Scientist: The target is cytosine deaminase: MRRARFWAGGHNQRIQKSSPTLHAEIAALEGAGRQKADVYRTATLYTTLSPCSMCTGAILLYKIPRVVVGENVNFKGDEDLLRDRGVEVIIVDDQDCKDLMRRFIEERPEEWNEDIGEAA

The starting design is a 91-residue minibinder: DSYLYLIGYDGHNMALLAPKIPESVSEEDAKLLYPKVIKFLLALLEQPESEHERIMNIIMNKIEKVFKKYKDPEEQIKEIIKAFEEVIKEL

Backbone model:
């Protein structure tokens, strides 16, 4: 979509769609839809939580040059790999992001473990 | 579980793919934008999923108007920050 110069968002839809892959970053990419490579190469990805290895792979595949991360305390993904591959990674370190994720993990540890591919 | 839904349990994080800030915009101004977008994503996550598309359209329409009205990239970024602040306040 060309409105607003290609803005697309999404939230983690693992439960809503019974999907093993629809983390928020992937959902945002799905919302953007099929685009030519230059669209992704001139984009910034904002995410409230540090991207996991699956989402890092998508960022690298499409050569998204910048990622802005809300927090990386409750979970730190492949930020070092992103930086090694030339992606600018900015950590906002937002306290509300941290509080929300902490509460989610405390209240639903089984759902969280599933989301990151862990047993119990 | 309505509590976990309202705080984004089933959608415990939110992401947004957006155009890169033009290089002509100062680092100082760019640094002001990033936290506002993150706060917007948190505010959006706290809203019912049925409202997400509507709210996204509101912010996208405001941003489109900024690009039409202002040609200076630094003025554009200042107005985009204001647009996020306005939408966050209404949520």
């Amino acid at each position: 979509m060309r409105r607003a110069r290609f803005w697309a968002g999404g939230h983690n839809q693992r439960i809503q769609k019974s999907s093993p892959t629809l983390h928020a970053e992937i959902a945002a990419l799905e919302g953007a839809g099929r685009q030519k490579a230059d669209v992704y190469r001139t984009a910034t990805l904002y995410t409230t939580l540090s991207p996991c290895s699956m989402c890092t792979g998508a960022i690298l595949l499409y050569k998204i040059p910048r990622v802005v991360v809300g927090e990386n305390v409750n979970f730190k993904g492949d930020e070092d790999l992103l930086r090694d591959r030339g992606v600018e990674v900015i950590i906002v370190d937002d306290q509300d992001c941290k509080d929300l994720m902490r509460r989610f993990i405390e209240e639903r540890p089984e759902e969280w473990n599933e989301d990151i591919g862990e047993a119990a | 579980d309505s509590y976990l839904y309202l705080i984004g349990y089933d959608g415990h994080n939110m992401a947004l793919l957006a155009p890169k800030i033009p290089e002509s915009v100062s680092e100082e101004d760019a640094k002001l934008l990033y936290p506002k977008v993150i706060k917007f994503l948190l505010a959006l996550l706290e809203q019912p999923e049925s409202e997400h598309e509507r709210i996204m359209n509101i912010i996208m329409n405001k941003i489109e108007k900024v690009f039409k009205k202002y040609k200076d990239p630094e003025e554009q970024i200042k107005e985009i920050i204001k647009a996020f602040e306005e939408v966050i306040k209404e949520l």

How does it sit?

Colleague: The structures and binding effects here are all inferred by computation, not observed. The binder's strand, M14 to P19, forms backbone hydrogen bonds with target A8 and G10 on one side and T44, Y46 and T48 on the other. Its second helix covers target Y46, V68 and V92, while its third and fourth reach target W7. Binder H12 nestles against target M101, F104 and D115.

Scientist: The first candidate has Y9H, L16Q, L42D and L45F. Y9 touches target F104 and R108, L16 target W7, A8 and Y46, L42 target T48, D96 and C97, and L45 target L100. Do these changes improve predicted binding?

Colleague: No, they make it far worse, and no reliable pose emerges. Putting an aspartate near target D96 and a polar group among aromatic rings could both hurt, but their effects can't be separated.

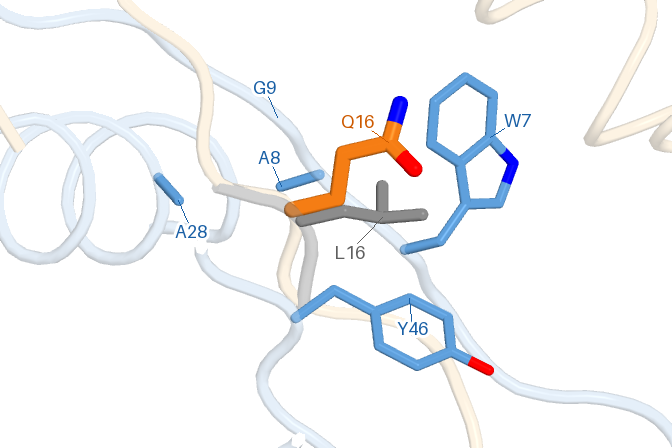
L16Q near target W7, A8 and Y46, with the old side chain gray, the new one orange and target residues blue. These views use one predicted model apiece and draw its polar contacts as dashes; the text counts only contacts that most of the models share.

Scientist: How is predicted binding affected by K39R and F84S? K39 forms salt bridges with target D94 and D96, and F84 leans on target W7.

Colleague: It isn't, really. Arginine keeps both bridges, so either positive side chain seems to serve. S84 loses the W7 contact, while binder E64 gains a bridge to target R5. The starting design remains the incumbent.

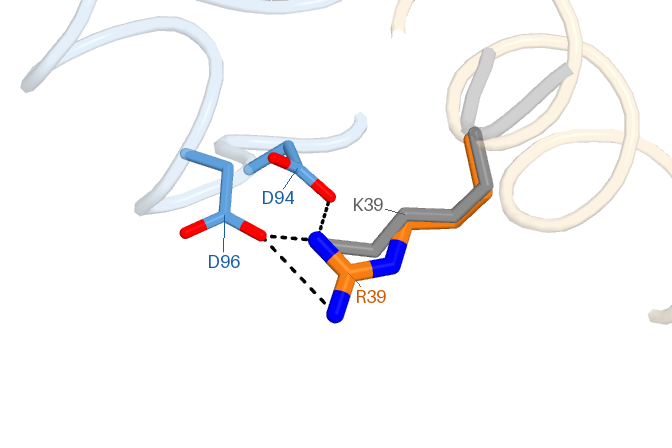
K39R beside target D94 and D96.

Scientist: Take K39E at those same aspartates, plus L41Y, where the leucine rests on target Y46 and T48. Is this candidate expected to bind less well than the incumbent?

Colleague: Yes, much weaker binding is predicted. Both salt bridges vanish, and Y41 trades its packing for a hydrogen bond to target G10's backbone. Repulsion between acids is a plausible cause, though the bulkier tyrosine may contribute.

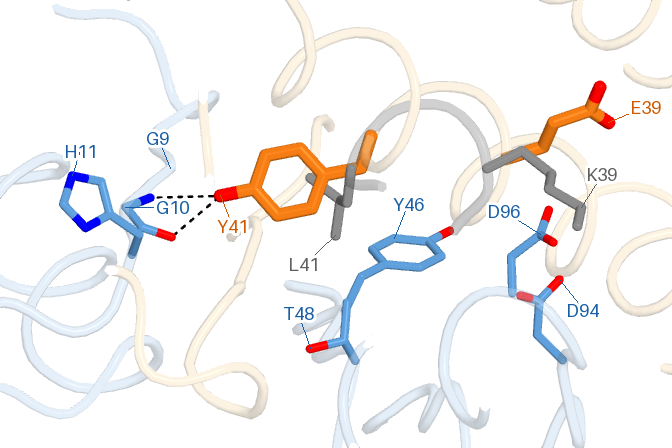
L41Y and K39E with target G10, Y46, T48, D94 and D96.

Scientist: Next come L4W, M14F, L16P and L17S. L4 has no lasting contact, while M14, L16 and L17 pair with the backbones of target T48, Y46 and A8, respectively. If built, would this beat the incumbent?

Colleague: Probably not; it is predicted to fall short. The binder sits differently, with W4 on target G10 and H11 and all three strand positions disengaged. Proline lacks a backbone NH, which may help undo the pairing.

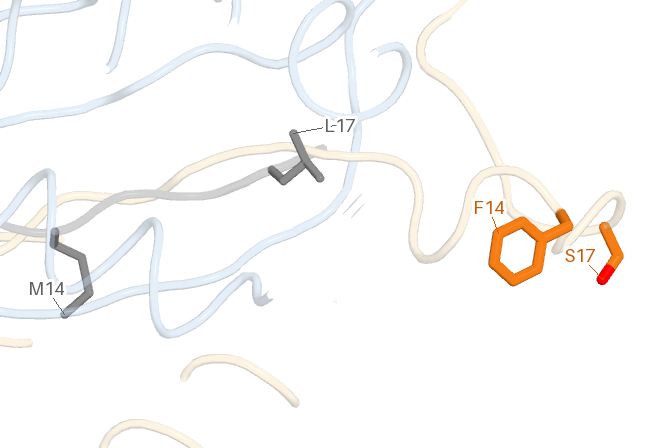
L17S and M14F, with the old binder laid onto the new pose.

Scientist: Do N13Q, A15Q, L33V and I38H improve predicted binding? N13 bonds to target N12's backbone, and A15 fits against target A24, E25 and T47. L33 grazes target Y46, and I38 covers target V68, G70, V92 and D94.

Colleague: No, they make it far worse. The pose shifts and positions 13, 15 and 33 lose hold, although H38 bonds to the backbone of target T47, V68 and G70. Glutamine may be too large for the alanine's space.

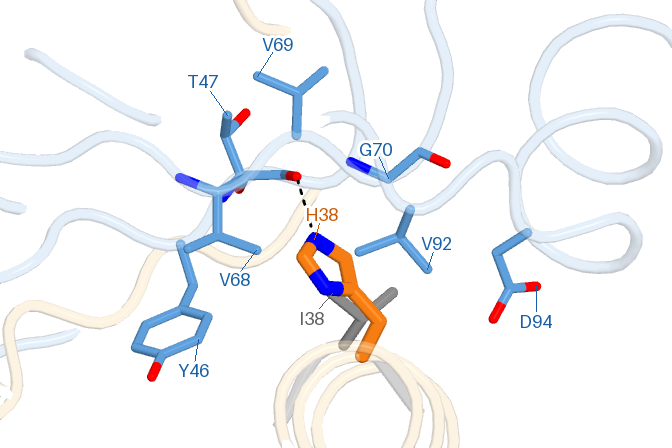
I38H among target T47, V68, G70 and V92.

Scientist: How is predicted binding affected by A15N, in that same space, with P19A, where the proline touches target R5, F6 and W7?

Colleague: Negatively. N15 adds hydrogen bonds to target E25 and T47, but the binder shifts, A19 makes only glancing contact, and binder H12 and N13 lose their bonds to target D115 and N12. The new bonds apparently don't repay the disturbance.

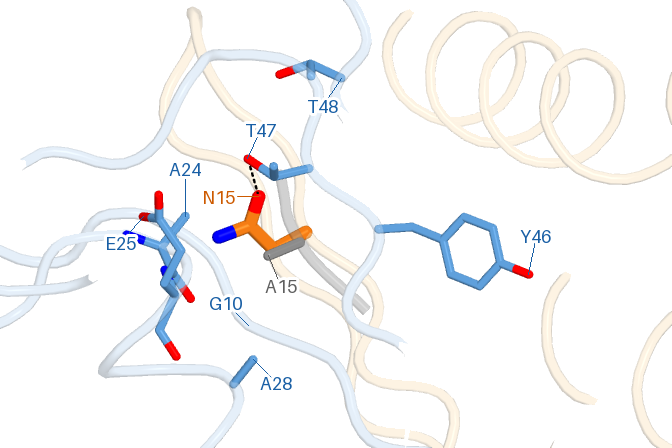
A15N beside target A24, E25 and T47.

Scientist: Is weaker binding predicted with L16F and Y34K? L16 lies against target W7, A8 and Y46. Y34 touches target Y46, V68 and I90 and hydrogen-bonds to target R66.

Colleague: Yes, it is expected to be far weaker. F16 keeps the leucine's contacts, while K34 loses R66. A positive charge near that arginine may be unwelcome, or the new ring may crowd the strand; the contacts don't settle it.

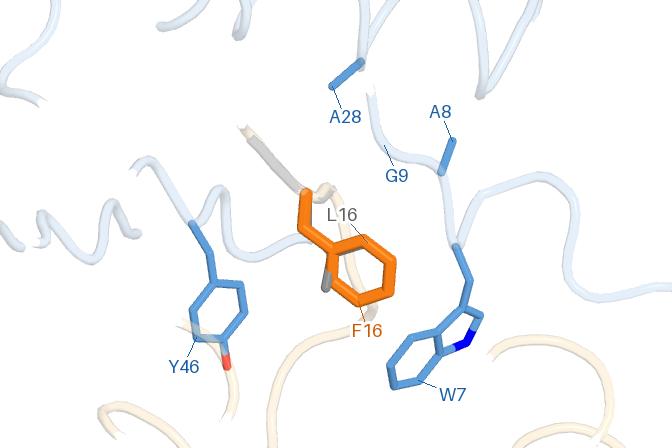
L16F near target W7, A8 and Y46.

Scientist: Suppose L4D, A15P, P35F and E64V were built together. L4 is off the interface, A15 pairs with target G10, P35 touches target V92, and E64 touches target A4. Would that beat the incumbent?

Colleague: Probably not; weaker binding is predicted. P15 still packs but loses the backbone bond to G10, which proline cannot donate. That is a likely cost, though F35 also makes only faint contact and V64, like D4, makes none.

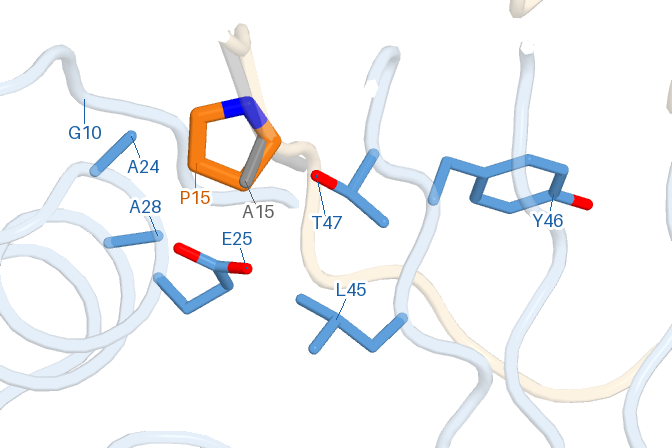
A15P beside target G10, A24, E25 and A28.

Scientist: Do N13F, A15L, I38M and E49K improve predicted binding? N13 and A15 pair with target N12 and G10, I38 covers the patch around target V68, and E49 hydrogen-bonds to target H11.

Colleague: No, they make it worse. M38 reaches target T47, T48 and C97, and K49 still bonds to H11. But the pose shifts, and F13 and L15 lose their backbone pairing. Again I suspect crowding at position 15.

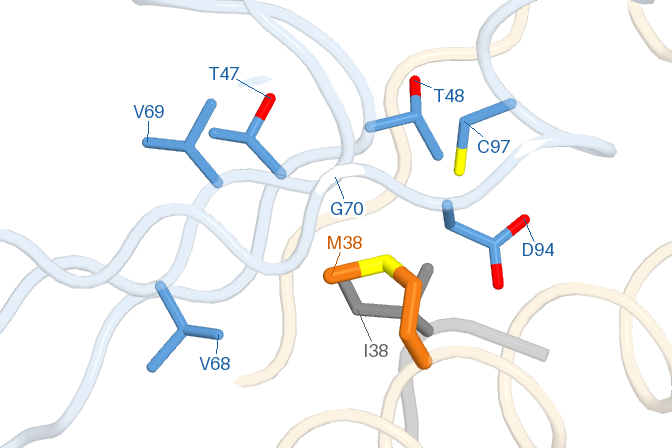
I38M among target T47, T48, V68 and C97.

Scientist: How is predicted binding affected by D10N, L16V, I38A and L45F? The original residues touch target I15, W7, V68 and L100, respectively, among others.

Colleague: Very negatively. V16 keeps its backbone bond but packs only against W7, N10 and A38 merely brush the target, and F45 loses L100. Thinner hydrophobic packing at several sites probably adds up.

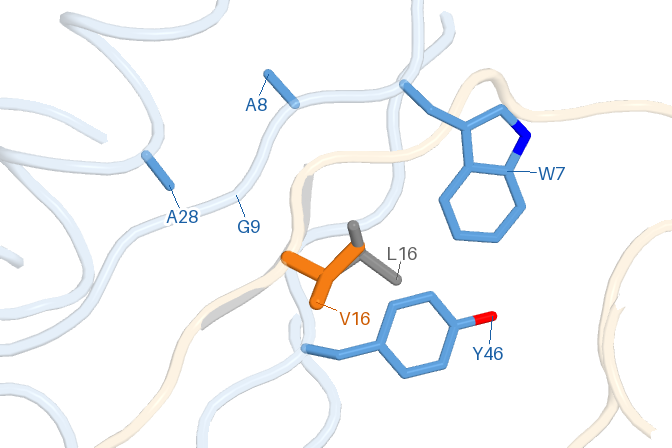
L16V near target W7, A8 and Y46.

Scientist: L16G removes the side chain lying on target W7, A8 and Y46, and E64R replaces the glutamate on target A4. Is weaker binding expected?

Colleague: No, comparable binding is predicted. R64 makes no lasting contact, but G16 keeps the backbone bond to Y46. Binder V37 and M56 now touch W7, perhaps compensating. So the leucine seems dispensable, and lost packing there can't alone explain the earlier setbacks.

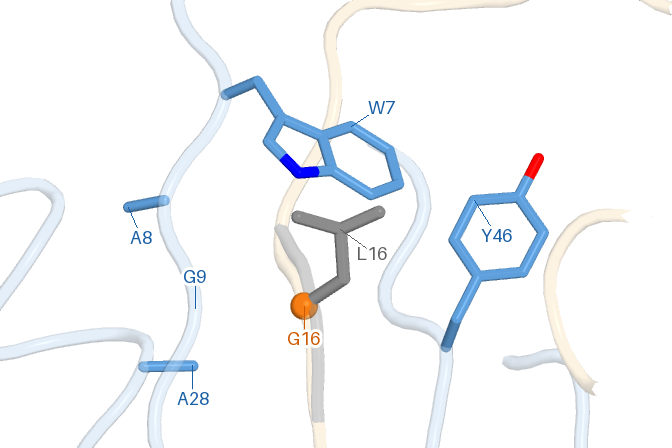
L16G near target W7, A8 and Y46.

Scientist: If built, would L16M at that site, with Y9M replacing the ring on target F104 and R108, beat the incumbent?

Colleague: Probably not; they're predicted to be even. M16 keeps the backbone bond and touches target W7, G9 and Y46, its flexibility presumably helping it fit. M9 gives up the ring's contacts and makes a backbone hydrogen bond to target Q16.

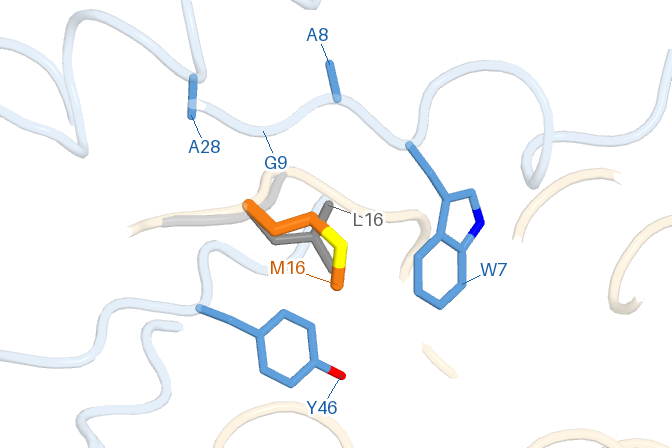
L16M near target W7, G9 and Y46.

Scientist: Do D10Y and P73D improve predicted binding? D10, in the first helix, touches target I15, while P73, in the fourth, is off the interface.

Colleague: Yes, and this candidate becomes the incumbent, with both changes carried forward. Y10 keeps I15 and adds a hydrogen bond to target R108. Its longer reach may explain the gain, though D73 could act indirectly without touching the target.

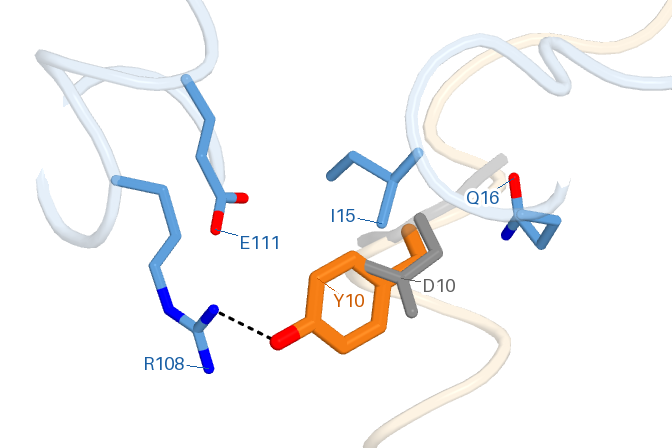
D10Y with target I15 and R108.

Scientist: How is predicted binding affected by adding L17F and E49D? L17 pairs with target A8 and touches target Y40, A43 and L45, while E49 bonds to target H11.

Colleague: Hardly at all. Both hydrogen bonds survive, and F17 extends to target A28, L29 and A32. That hydrophobic pocket appears to accept a ring without rewarding it.

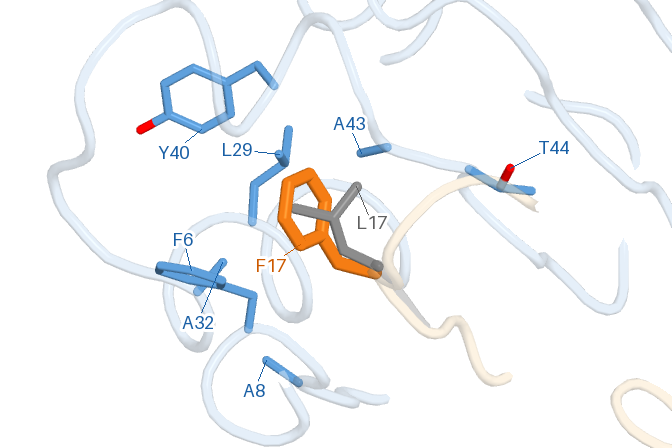
L17F among target L29, A32, Y40 and A43.

Scientist: Would one anticipate a drop in predicted binding with N13W and F84W? N13 pairs with target N12's backbone, and F84 rests on target W7.

Colleague: No, it is expected to stay about the same. Both interactions persist, and W13 adds packing on target H23, A24, L49 and M101, plus a hydrogen bond to target E25. Binder Y10 and L16 lose contact with target I15 and W7, respectively, which may offset that.

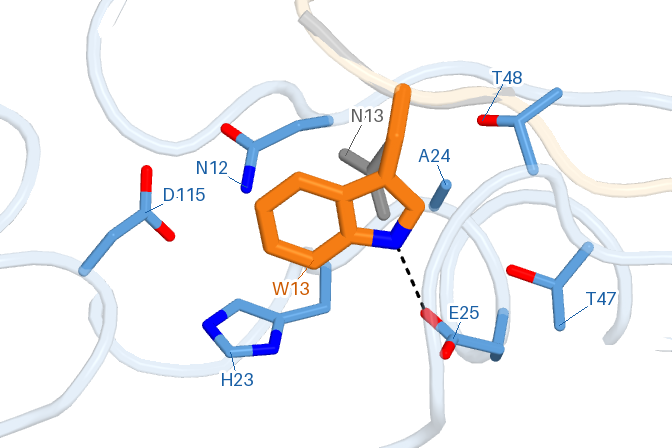
N13W among target N12, H23, A24 and E25.

Scientist: Y10F removes the hydroxyl from the residue bonding to target R108, and H12I replaces the histidine on target N12, M101 and F104. If built, would this beat the incumbent?

Colleague: Probably not; a tie is predicted. F10 loses I15 and R108 but makes a backbone bond to target H11. I12 keeps the histidine's packing and adds target W112. Either that compensates, or the R108 bond matters little.

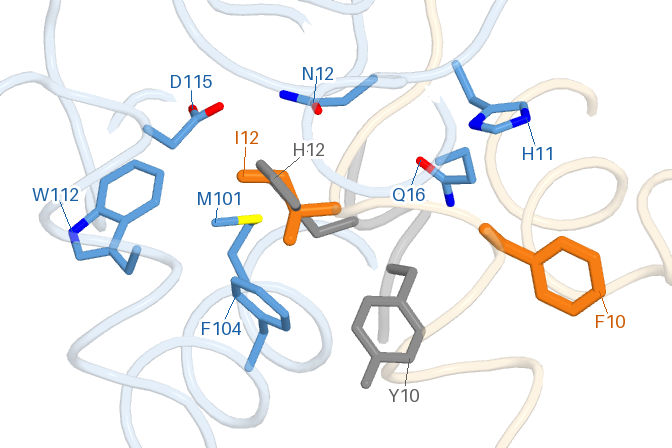
H12I and Y10F with target H11, M101, F104 and W112.

Scientist: Do P19A and H52N improve predicted binding? P19 now rests on target F6 and W7, and H52 grazes target H11.

Colleague: No, they're roughly neutral. N52 still just grazes H11, while A19 trades W7 packing for a backbone bond to F6 and contact with target V39 and A43. This points to A15N as the problem in the earlier P19A candidate, though the background differs.

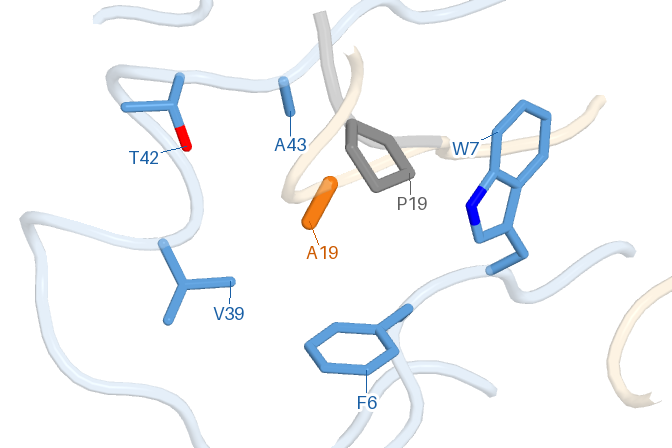
P19A near target F6, V39 and A43.

Scientist: How is predicted binding affected by S2E, K20L, L42V and F67Y? S2 and F67 have no lasting contact in the incumbent. K20 pairs with target T42 just past the strand, and L42 touches target D96, C97 and L100.

Colleague: Positively, so all four carry forward in a new incumbent. L20 keeps the backbone bond and adds packing on target A43, P65 and R66, while Y67 hydrogen-bonds to target W7. V42 gives up L100, and E2 stays clear. Replacing a positive charge with a hydrophobic group beside R66 plausibly helps, but no change is tested alone.

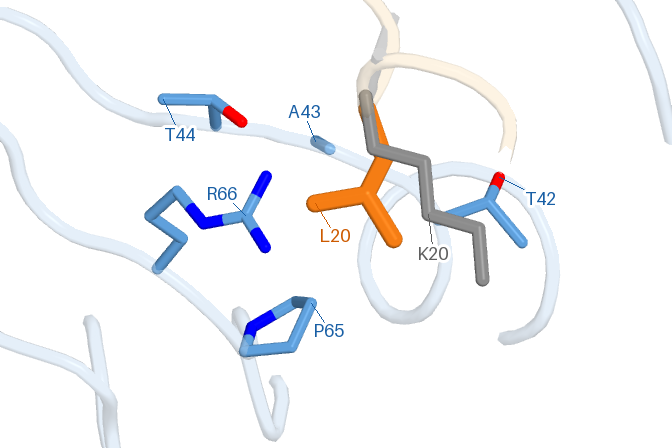
K20L beside target T42, A43, P65 and R66.

Scientist: Is the candidate with L17I and P35K expected to bind less well than the incumbent? L17 pairs with target A8 and touches target A43 and L45, while P35 skims target V92.

Colleague: No, comparable binding is predicted, and the incumbent stays. I17 keeps the pairing and L45, exchanging A43 for target A28 and L29. K35 still only skims V92. The pocket again seems tolerant of different hydrophobic shapes.

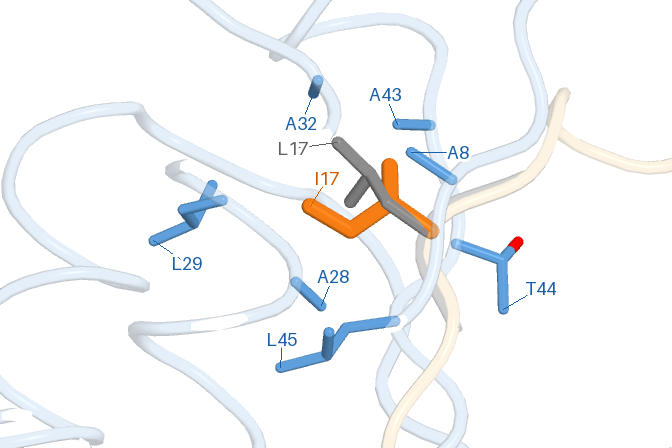
L17I among target A8, A28, L29 and L45.

Scientist: Which design comes out best overall?

Colleague: The one carrying S2E, D10Y, K20L, L42V, F67Y and P73D: DEYLYLIGYYGHNMALLAPLIPESVSEEDAKLLYPKVIKFLVALLEQPESEHERIMNIIMNKIEKVYKKYKDDEEQIKEIIKAFEEVIKEL

It is predicted to bind better than the start, with a confidently modelled interface. Here binder Y10 makes a backbone bond to target H11 instead of bonding to R108, another reason for caution about that contact.

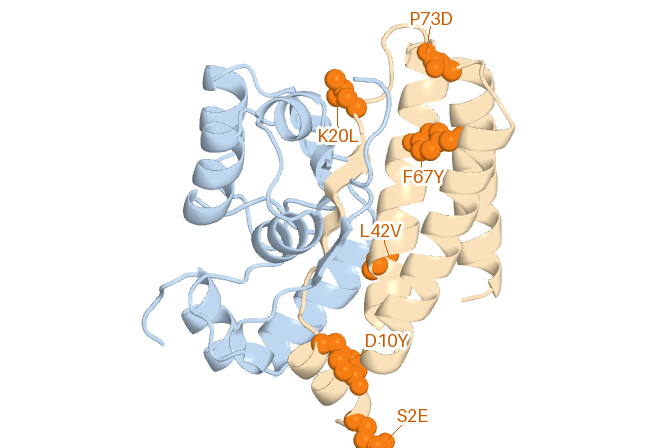
The final complex, with the target pale blue, the binder pale orange and side chains that differ from the start as orange spheres.

Scientist: So what does this target want from a binder?

Colleague: Above all, the predictions favor continuous backbone pairing from binder positions 13 to 20. They favor a small alanine at 15, against target A24, E25 and T47, and a hydrophobic residue at 17, near target L45. Position 16 accepts leucine, methionine or even glycine in candidates that keep the pairing, though pairing alone guarantees nothing.

On the binder's second helix, they favor Y34 beside target R66, I38 over target V68 and V92, leucines at 41 and 45, and lysine or arginine at 39, facing target D94 and D96. Histidine or isoleucine suits binder position 12, against target M101 and F104. The gains come with tyrosine at 10, leucine at 20 and tyrosine at 67, each alongside other changes.

With the same caution about combined changes, the predictions argue against prolines at 15 or 16, larger residues at 15, and acids facing the target's aspartates. Extra contacts alone often bring no predicted gain, and in the candidates that shift the pose they come with a loss.